# Nanobody design against a MacB-like periplasmic core domain

The target is a MacB-like periplasmic core domain-containing protein from Bacteria candidate phyla.

Target sequence: MITRISDVSYNTVGFIHDKVIEDASTSQIGFIEGDAVLDLHKNTIGYILFGRIEDMHHDALAYIEGDILYDATHTVIAYLYSERIEDAFHNTVGYVHNQADKSMIAALIIFGFISLI

Starting nanobody, numbered sequentially along the chain: QVQLVESGGGLVQAGGSLRLSCAVSGRSLSLYSFGWFRQAPGKEREFVAGINWAIGRTYVADSAKGRFTISRDNAKNSVYLQMDSLKPEDTALYYCAAVLAAGLRNYGDESEYAYWGQGTQVTVSS

Modelled complex:
């Protein structure tokens, strides 16, 4: 399954191709293996653990609760809907074309694989 | 949320090298991207190089490509700018800057960066 992520003008900002994270040019830039998020060299950069995004030391970076993505200090970063991404002020900033796991979208945002916020 | 302290500047002969360091303090550095900017007397501040802390991807301005390398050290919580083949035109005050990676759309746009160091002077003599 390939999920395209775009900005509000439908310019592609990235792809999720199964467990491969790709930039707008379809170059591989990261991977998700089990709970681990990896860079292009297969170094672990963090984890996705049931509603939580962690760094490589297992310290919490962000949480997902319902549609809300927020950091470890409970400041809202984004709202993640099935086909739409909003910033903390409810401005639409991008779209998810085809379905993707909300936690994977959160990880792309948090680590900066895509830059929409 | 983060504080940045630059060091490593100084006087160097053209063709020489310097390494600038940006010591980063704060939590959750994996959330951040970093940039080096410079400002020569009488000129606008300009982007030099940037790095995403977690992923390690780097971005280098055309004026610096092939000569400058940006890196980070997880153990030392530091971002480095290795400057080789220095020219008098590289003389400037060099700043380290930071912002949440999620919100950084253009590494070269200084207005996107939230945290700034005070700068370190690099002077390249001919």
């Amino acid at each position: 399954m390939i999920t395209r992520i775009s900005d509000v003008s439908y310019n592609t900002v990235g792809f999720i191709h199964d467990k491969v994270i790709e930039d707008a040019s379809t170059s591989q830039i990261g991977f998700i293996e089990g709970d681990a998020v990896l860079d292009l060299h297969k170094n672990t950069i963090g984890y996705i653990l049931f509603g939580r995004i962690e760094d490589m030391h297992h310290d919490a970076l962000a949480y997902i609760e319902g549609d809300i993505l927020y950091d470890a200090t409970h400041t809202v970063i984004a709202y993640l809907y099935s086909e739409r991404i909003e910033d903390a002020f409810h401005n639409t900033v991008g779209y998810v074309h085809n379905q993707a796991d909300k936690s994977m979208i959160a990880a792309l945002i948090i680590f900066g694989f895509i830059s929409l916020i | 949320q983060v504080q940045l302290v630059e060091s490593g500047g100084g006087l160097v002969q053209a063709g020489g090298s310097l390494r600038l360091s940006c010591a980063v303090s704060g939590r959750s550095l994996s959330l951040y991207s970093f940039g080096w900017f410079r400002q020569a007397p009488g000129k606008e501040r300009e982007f030099v190089a940037g790095i995403n802390w977690a992923i390690g991807r780097t971005y280098v301005a055309d004026s610096a490509k092939g000569r400058f390398t940006i890196s980070r050290d997880n153990a030392k919580n530091s971002v480095y700018l290795q400057m080789d083949s220095l020219k008098p035109e590289d003389t400037a005050l060099y700043y380290c800057a930071a912002v949440l990676a999620a919100g950084l759309r253009n590494y070269g746009d200084e207005s996107e960066y939230a945290y700034w160091g005070q700068g370190t002077q690099v002077t390249v003599s001919s």

All structures and effects on binding described here are computer predictions, with no laboratory measurement behind them.

## Positions in CDR3 and CDR2

What does Leu100Arg do in CDR3, where the leucine has no consistent contact with the target? The design ranks far worse than the starting nanobody, which remains the baseline. The model cannot place it confidently on the target, and the contacts offer no explanation.

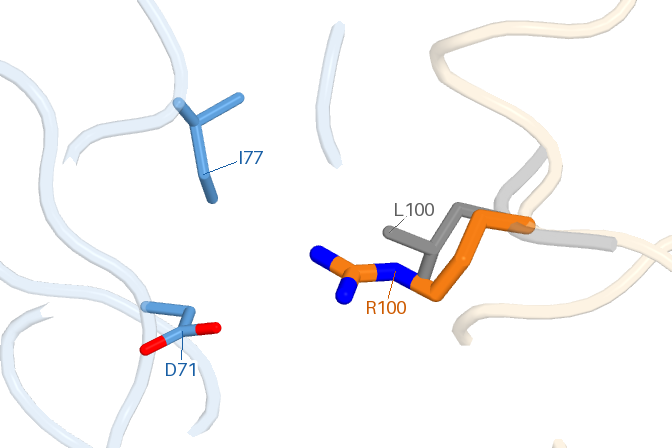
Leu100Arg near target Asp71 and Ile77, with the old side chain in gray, the new one in orange and target residues in blue. These views use one predicted model apiece and draw its polar contacts as dashes; the text counts only contacts that most of the models share.

How does Asn52Ser fare in CDR2, where the asparagine hydrogen-bonds to the backbone of target Phe111? It underperforms badly in silico and is dropped. No reliable complex emerges, perhaps because serine is too short to reach the same backbone partner.

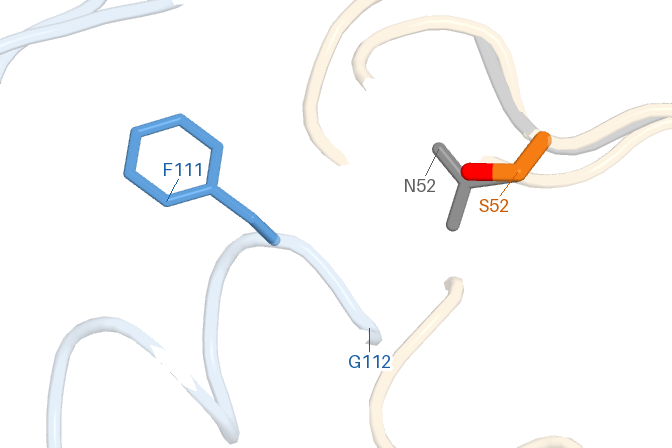
Asn52Ser, overlaid on the baseline pose, near target Phe111 and Gly112.

What follows from Gly103Ile, at a CDR3 glycine that only grazes target Ile117? This design is predicted to bind more tightly and becomes the baseline. The isoleucine rests against target Ile117, probably burying hydrophobic surface that glycine cannot cover. The gain comes despite two losses: binder Arg57 leaves target Ile29, and binder Ala102 gives up its backbone hydrogen bond to target Ile117.

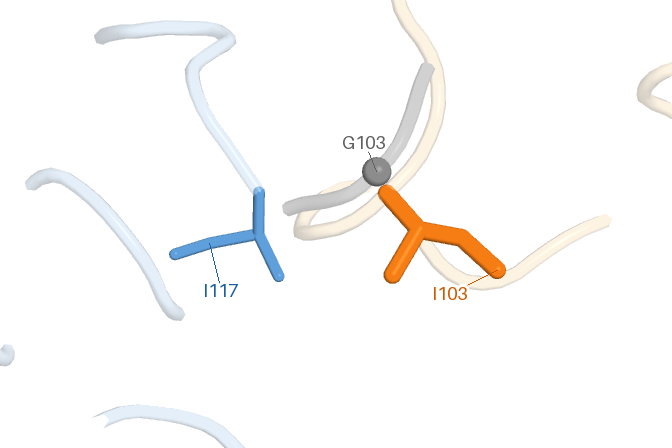
Gly103Ile beside target Ile117.

## CDR2 at target Phe111 and Phe113

What happens with Ile55Phe, which replaces a CDR2 side chain lying against target Phe113? The design ranks far worse and is set aside. It has no dependable binding pose. Aromatic rings often pair well, but this one may be too bulky for the space the isoleucine occupies.

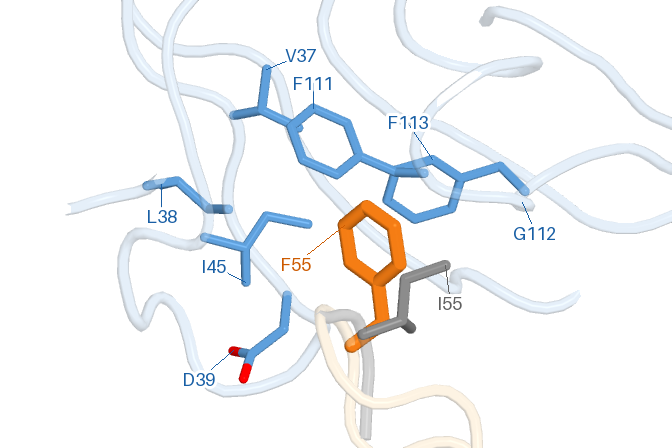
Ile55Phe, overlaid on the baseline pose, among target Val37, Leu38, Asp39, Ile45 and Phe111 to Phe113.

And Ala54Val, next door, where the alanine sits against target Phe111? It is predicted to bind much more weakly, so the baseline stands. The model settles on no convincing complex, which suggests a fit too close for two extra methyl groups.

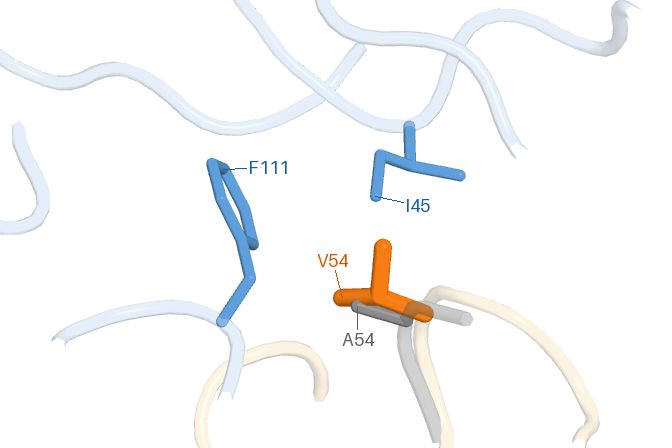
Ala54Val, overlaid on the baseline pose, near target Ile45 and Phe111.

## CDR3 along the target's C-terminus

What is the effect of Arg105Val, given that the arginine lies against target Leu116 and hydrogen-bonds to its backbone? The design underperforms in silico and is not kept. Valine makes only glancing contact with target Ser115 and Ile117. It lacks both the reach and the side-chain hydrogen-bond donors of arginine, which may account for the loss.

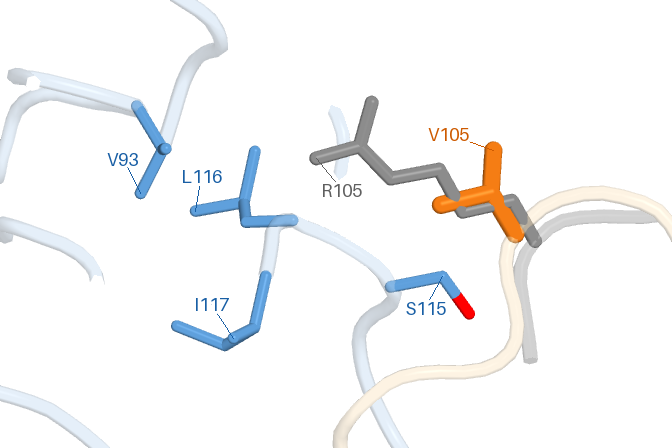
Arg105Val with target Val93, Ser115, Leu116 and Ile117.

How about Leu104Met, at a residue whose backbone hydrogen-bonds to target Ser115? It ranks about level with the baseline, which keeps its leucine. Methionine preserves the bond, and a contact made through the main chain plausibly tolerates an exchange of similar side chains.

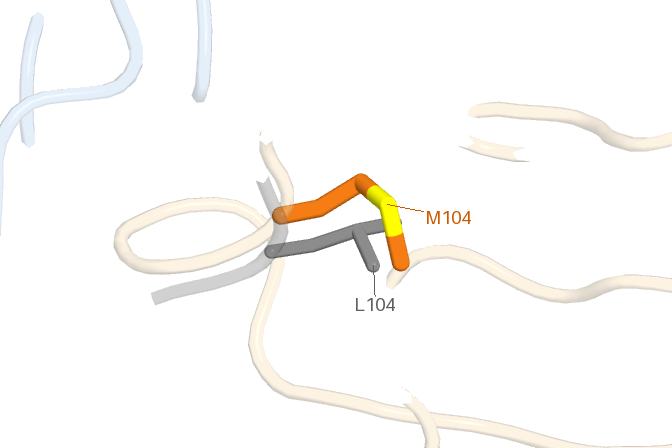
Leu104Met, with no target residue near enough to be drawn.

## Hydrophobic contacts of CDR2 and CDR3

What does Ile55Leu do to the CDR2 isoleucine's contact with target Phe113? The design is predicted to bind more weakly, and isoleucine stays. Leucine still meets target Phe113, so the contacts alone do not explain the drop. The two residues are the same size but branch at different carbons, hinting that shape matters here.

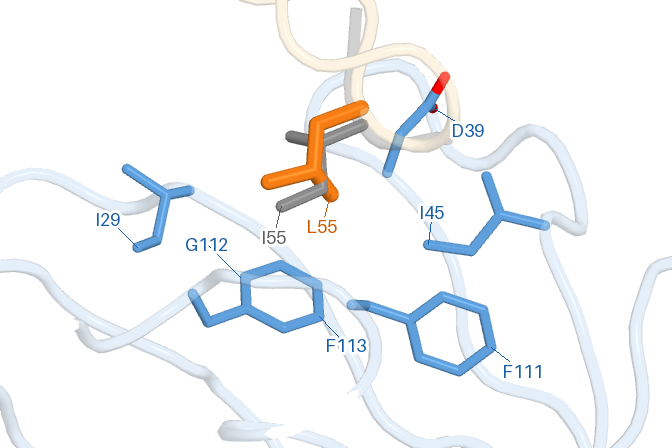
Ile55Leu among target Ile29, Asp39, Ile45 and Phe111 to Phe113.

How does Ile55Tyr compare, as a replacement for the same isoleucine against target Phe113? It ranks far below the baseline and is discarded. As with phenylalanine, the pose is uncertain. Together, these substitutions suggest a site that suits a compact, beta-branched side chain.

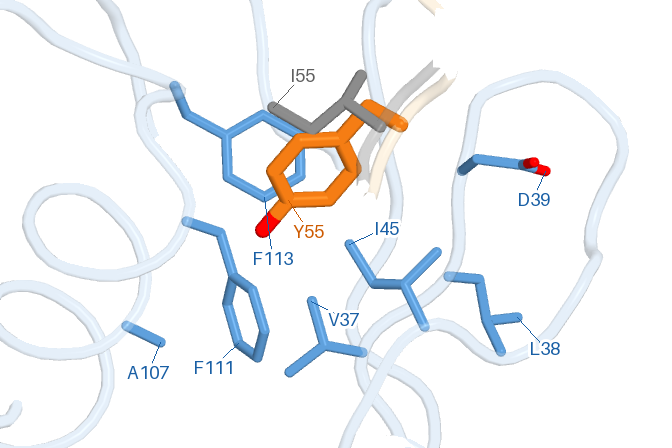
Ile55Tyr, overlaid on the baseline pose, among target Val37 to Asp39, Ile45, Ala107, Phe111 and Phe113.

What comes of Ala102Ile in CDR3, where the alanine touches target Ile109? The design underperforms by a wide margin in silico, and alanine is retained. No trustworthy pose is found. Isoleucine matches the hydrophobic chemistry of this target helix, so size is the likelier problem.

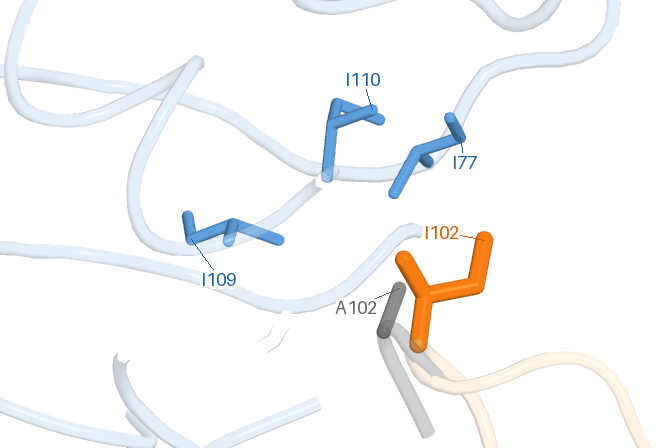
Ala102Ile near target Ile77, Ile109 and Ile110.

## CDR1 and its neighboring loops

Where does Leu31Ser lead, given that this CDR1 leucine leans on target Leu61 and Ile110? It outperforms the baseline in silico and is carried forward. Serine only brushes those two residues, so the contacts do not account for the gain. A smaller side chain may let the other loops settle more comfortably.

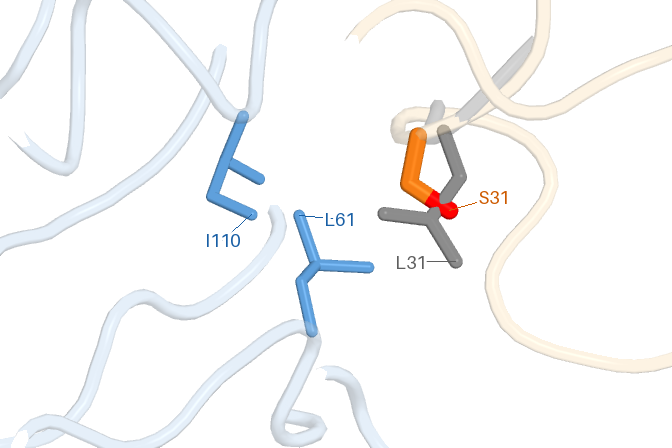
Leu31Ser beside target Leu61 and Ile110.

What if Ile55Asn, Leu100Glu and Ala102Arg are made together? In the baseline, Ile55 contacts target Phe113, Leu100 grazes target Asp71, and Ala102 rests on target Ile109 and Ile110. The combination ranks far worse, and none of it is kept. The model finds no credible complex, and no single mutation can be blamed. Asparagine and arginine bring polar groups to hydrophobic sites, while glutamate may be repelled by target Asp71.

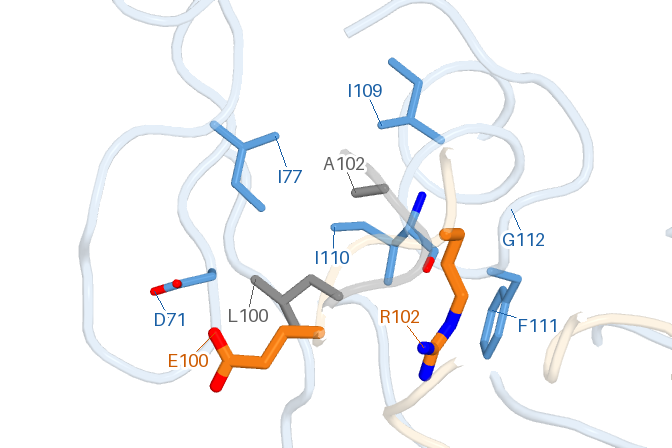
Ala102Arg and Leu100Glu, overlaid on the baseline pose, near target Asp71, Ile77 and Ile109 to Gly112.

What about Ser28Gly, Leu100Arg and Ile103Tyr together? Ser28 in CDR1 lightly touches target Ala60, Leu61 and Ala72, Leu100 skims target Asp71, and Ile103 lies on target Ile117. This design is predicted to bind more tightly, and all three mutations enter the baseline. Arg100 forms a salt bridge with target Asp71, Tyr103 spans target Ile77 and Ile117, and Gly28 just brushes target Leu61. Charge pairing and wider hydrophobic coverage are plausible contributors, but their shares cannot be separated. Leu100Arg alone ranks far worse in the starting nanobody, so its effect appears to depend on the surrounding sequence.

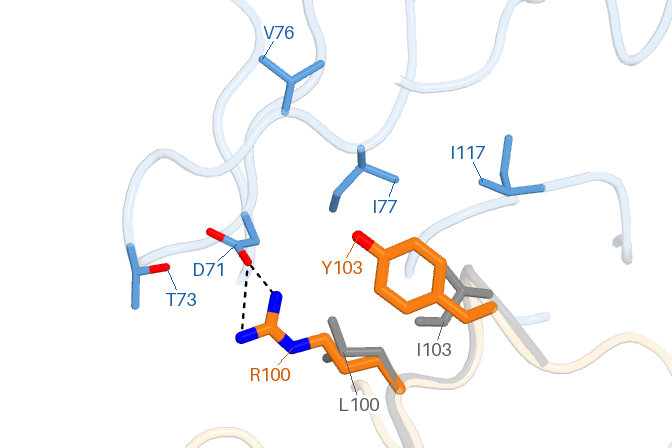
Ile103Tyr and Leu100Arg with target Asp71, Thr73, Val76, Ile77 and Ile117.

What does the reversal Ser31Leu do, now that the serine sits against target Leu61? The design ranks worse, so serine stays. Leucine also contacts target Leu61, but elsewhere binder Tyr103 loses target Ile77 while binder Arg57 regains target Ile29. The larger residue may shift how the nanobody sits, and serine is now favored in two sequence backgrounds.

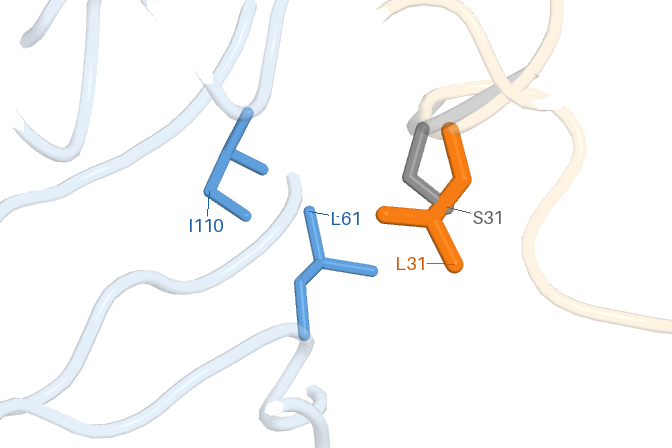
Ser31Leu beside target Leu61 and Ile110.

How does Arg105Val fare in this baseline, where the arginine only skims target Ser115, Leu116 and Ile117? It is predicted to bind far more weakly and is rejected. The pose becomes unreliable, which the loss of such light contacts does not explain. Since valine underperforms in both backgrounds, arginine may also support the conformation of CDR3.

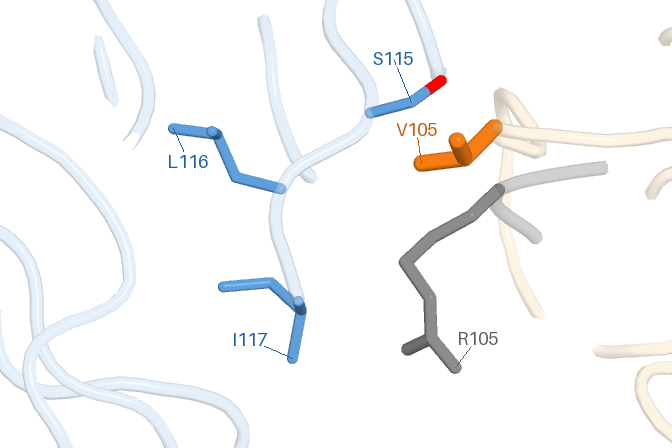
Arg105Val, overlaid on the baseline pose, near target Ser115, Leu116 and Ile117.

## The interface as a whole

The best design carries Ser28Gly, Leu31Ser, Leu100Arg and Gly103Tyr relative to the start. It ranks far better than the starting nanobody, and its interface is predicted with confidence.

Final sequence: QVQLVESGGGLVQAGGSLRLSCAVSGRGLSSYSFGWFRQAPGKEREFVAGINWAIGRTYVADSAKGRFTISRDNAKNSVYLQMDSLKPEDTALYYCAAVRAAYLRNYGDESEYAYWGQGTQVTVSS

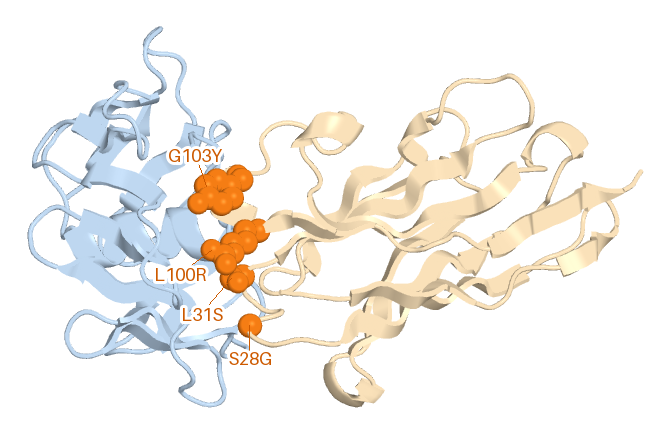
The final complex, with the target in pale blue, the binder in pale orange and side chains that differ from the start as orange spheres.

What does this target want from a binder? The predictions favor a close fit to its hydrophobic C-terminal stretch. In CDR2, that means Asn52 bonding to the backbone of target Phe111, a small Ala54 against target Ile45 and Phe111, and a beta-branched Ile55 against target Gly112 and Phe113. In CDR3, they favor a small Ala102 on target Ile109 and a large side chain at 103, where isoleucine covers target Ile117 and tyrosine also reaches target Ile77. Position 104 bonds to target Ser115 through its backbone and accepts leucine or methionine.

Two modelled salt bridges accompany these contacts: binder Arg57 with target Asp23, and binder Arg100 with target Asp71. The first is never tested by mutation, and the second is favored only alongside other changes. In CDR1, the predictions prefer serine to leucine at position 31, beside target Leu61.

They argue against shortening binder Asn52, enlarging Ala54 or Ala102, replacing Ile55 with leucine or an aromatic ring, and exchanging Arg105 for valine. Among the positions tested, added bulk is favored at 103, but elsewhere a hydrophobic target surface does not by itself call for a larger hydrophobic side chain.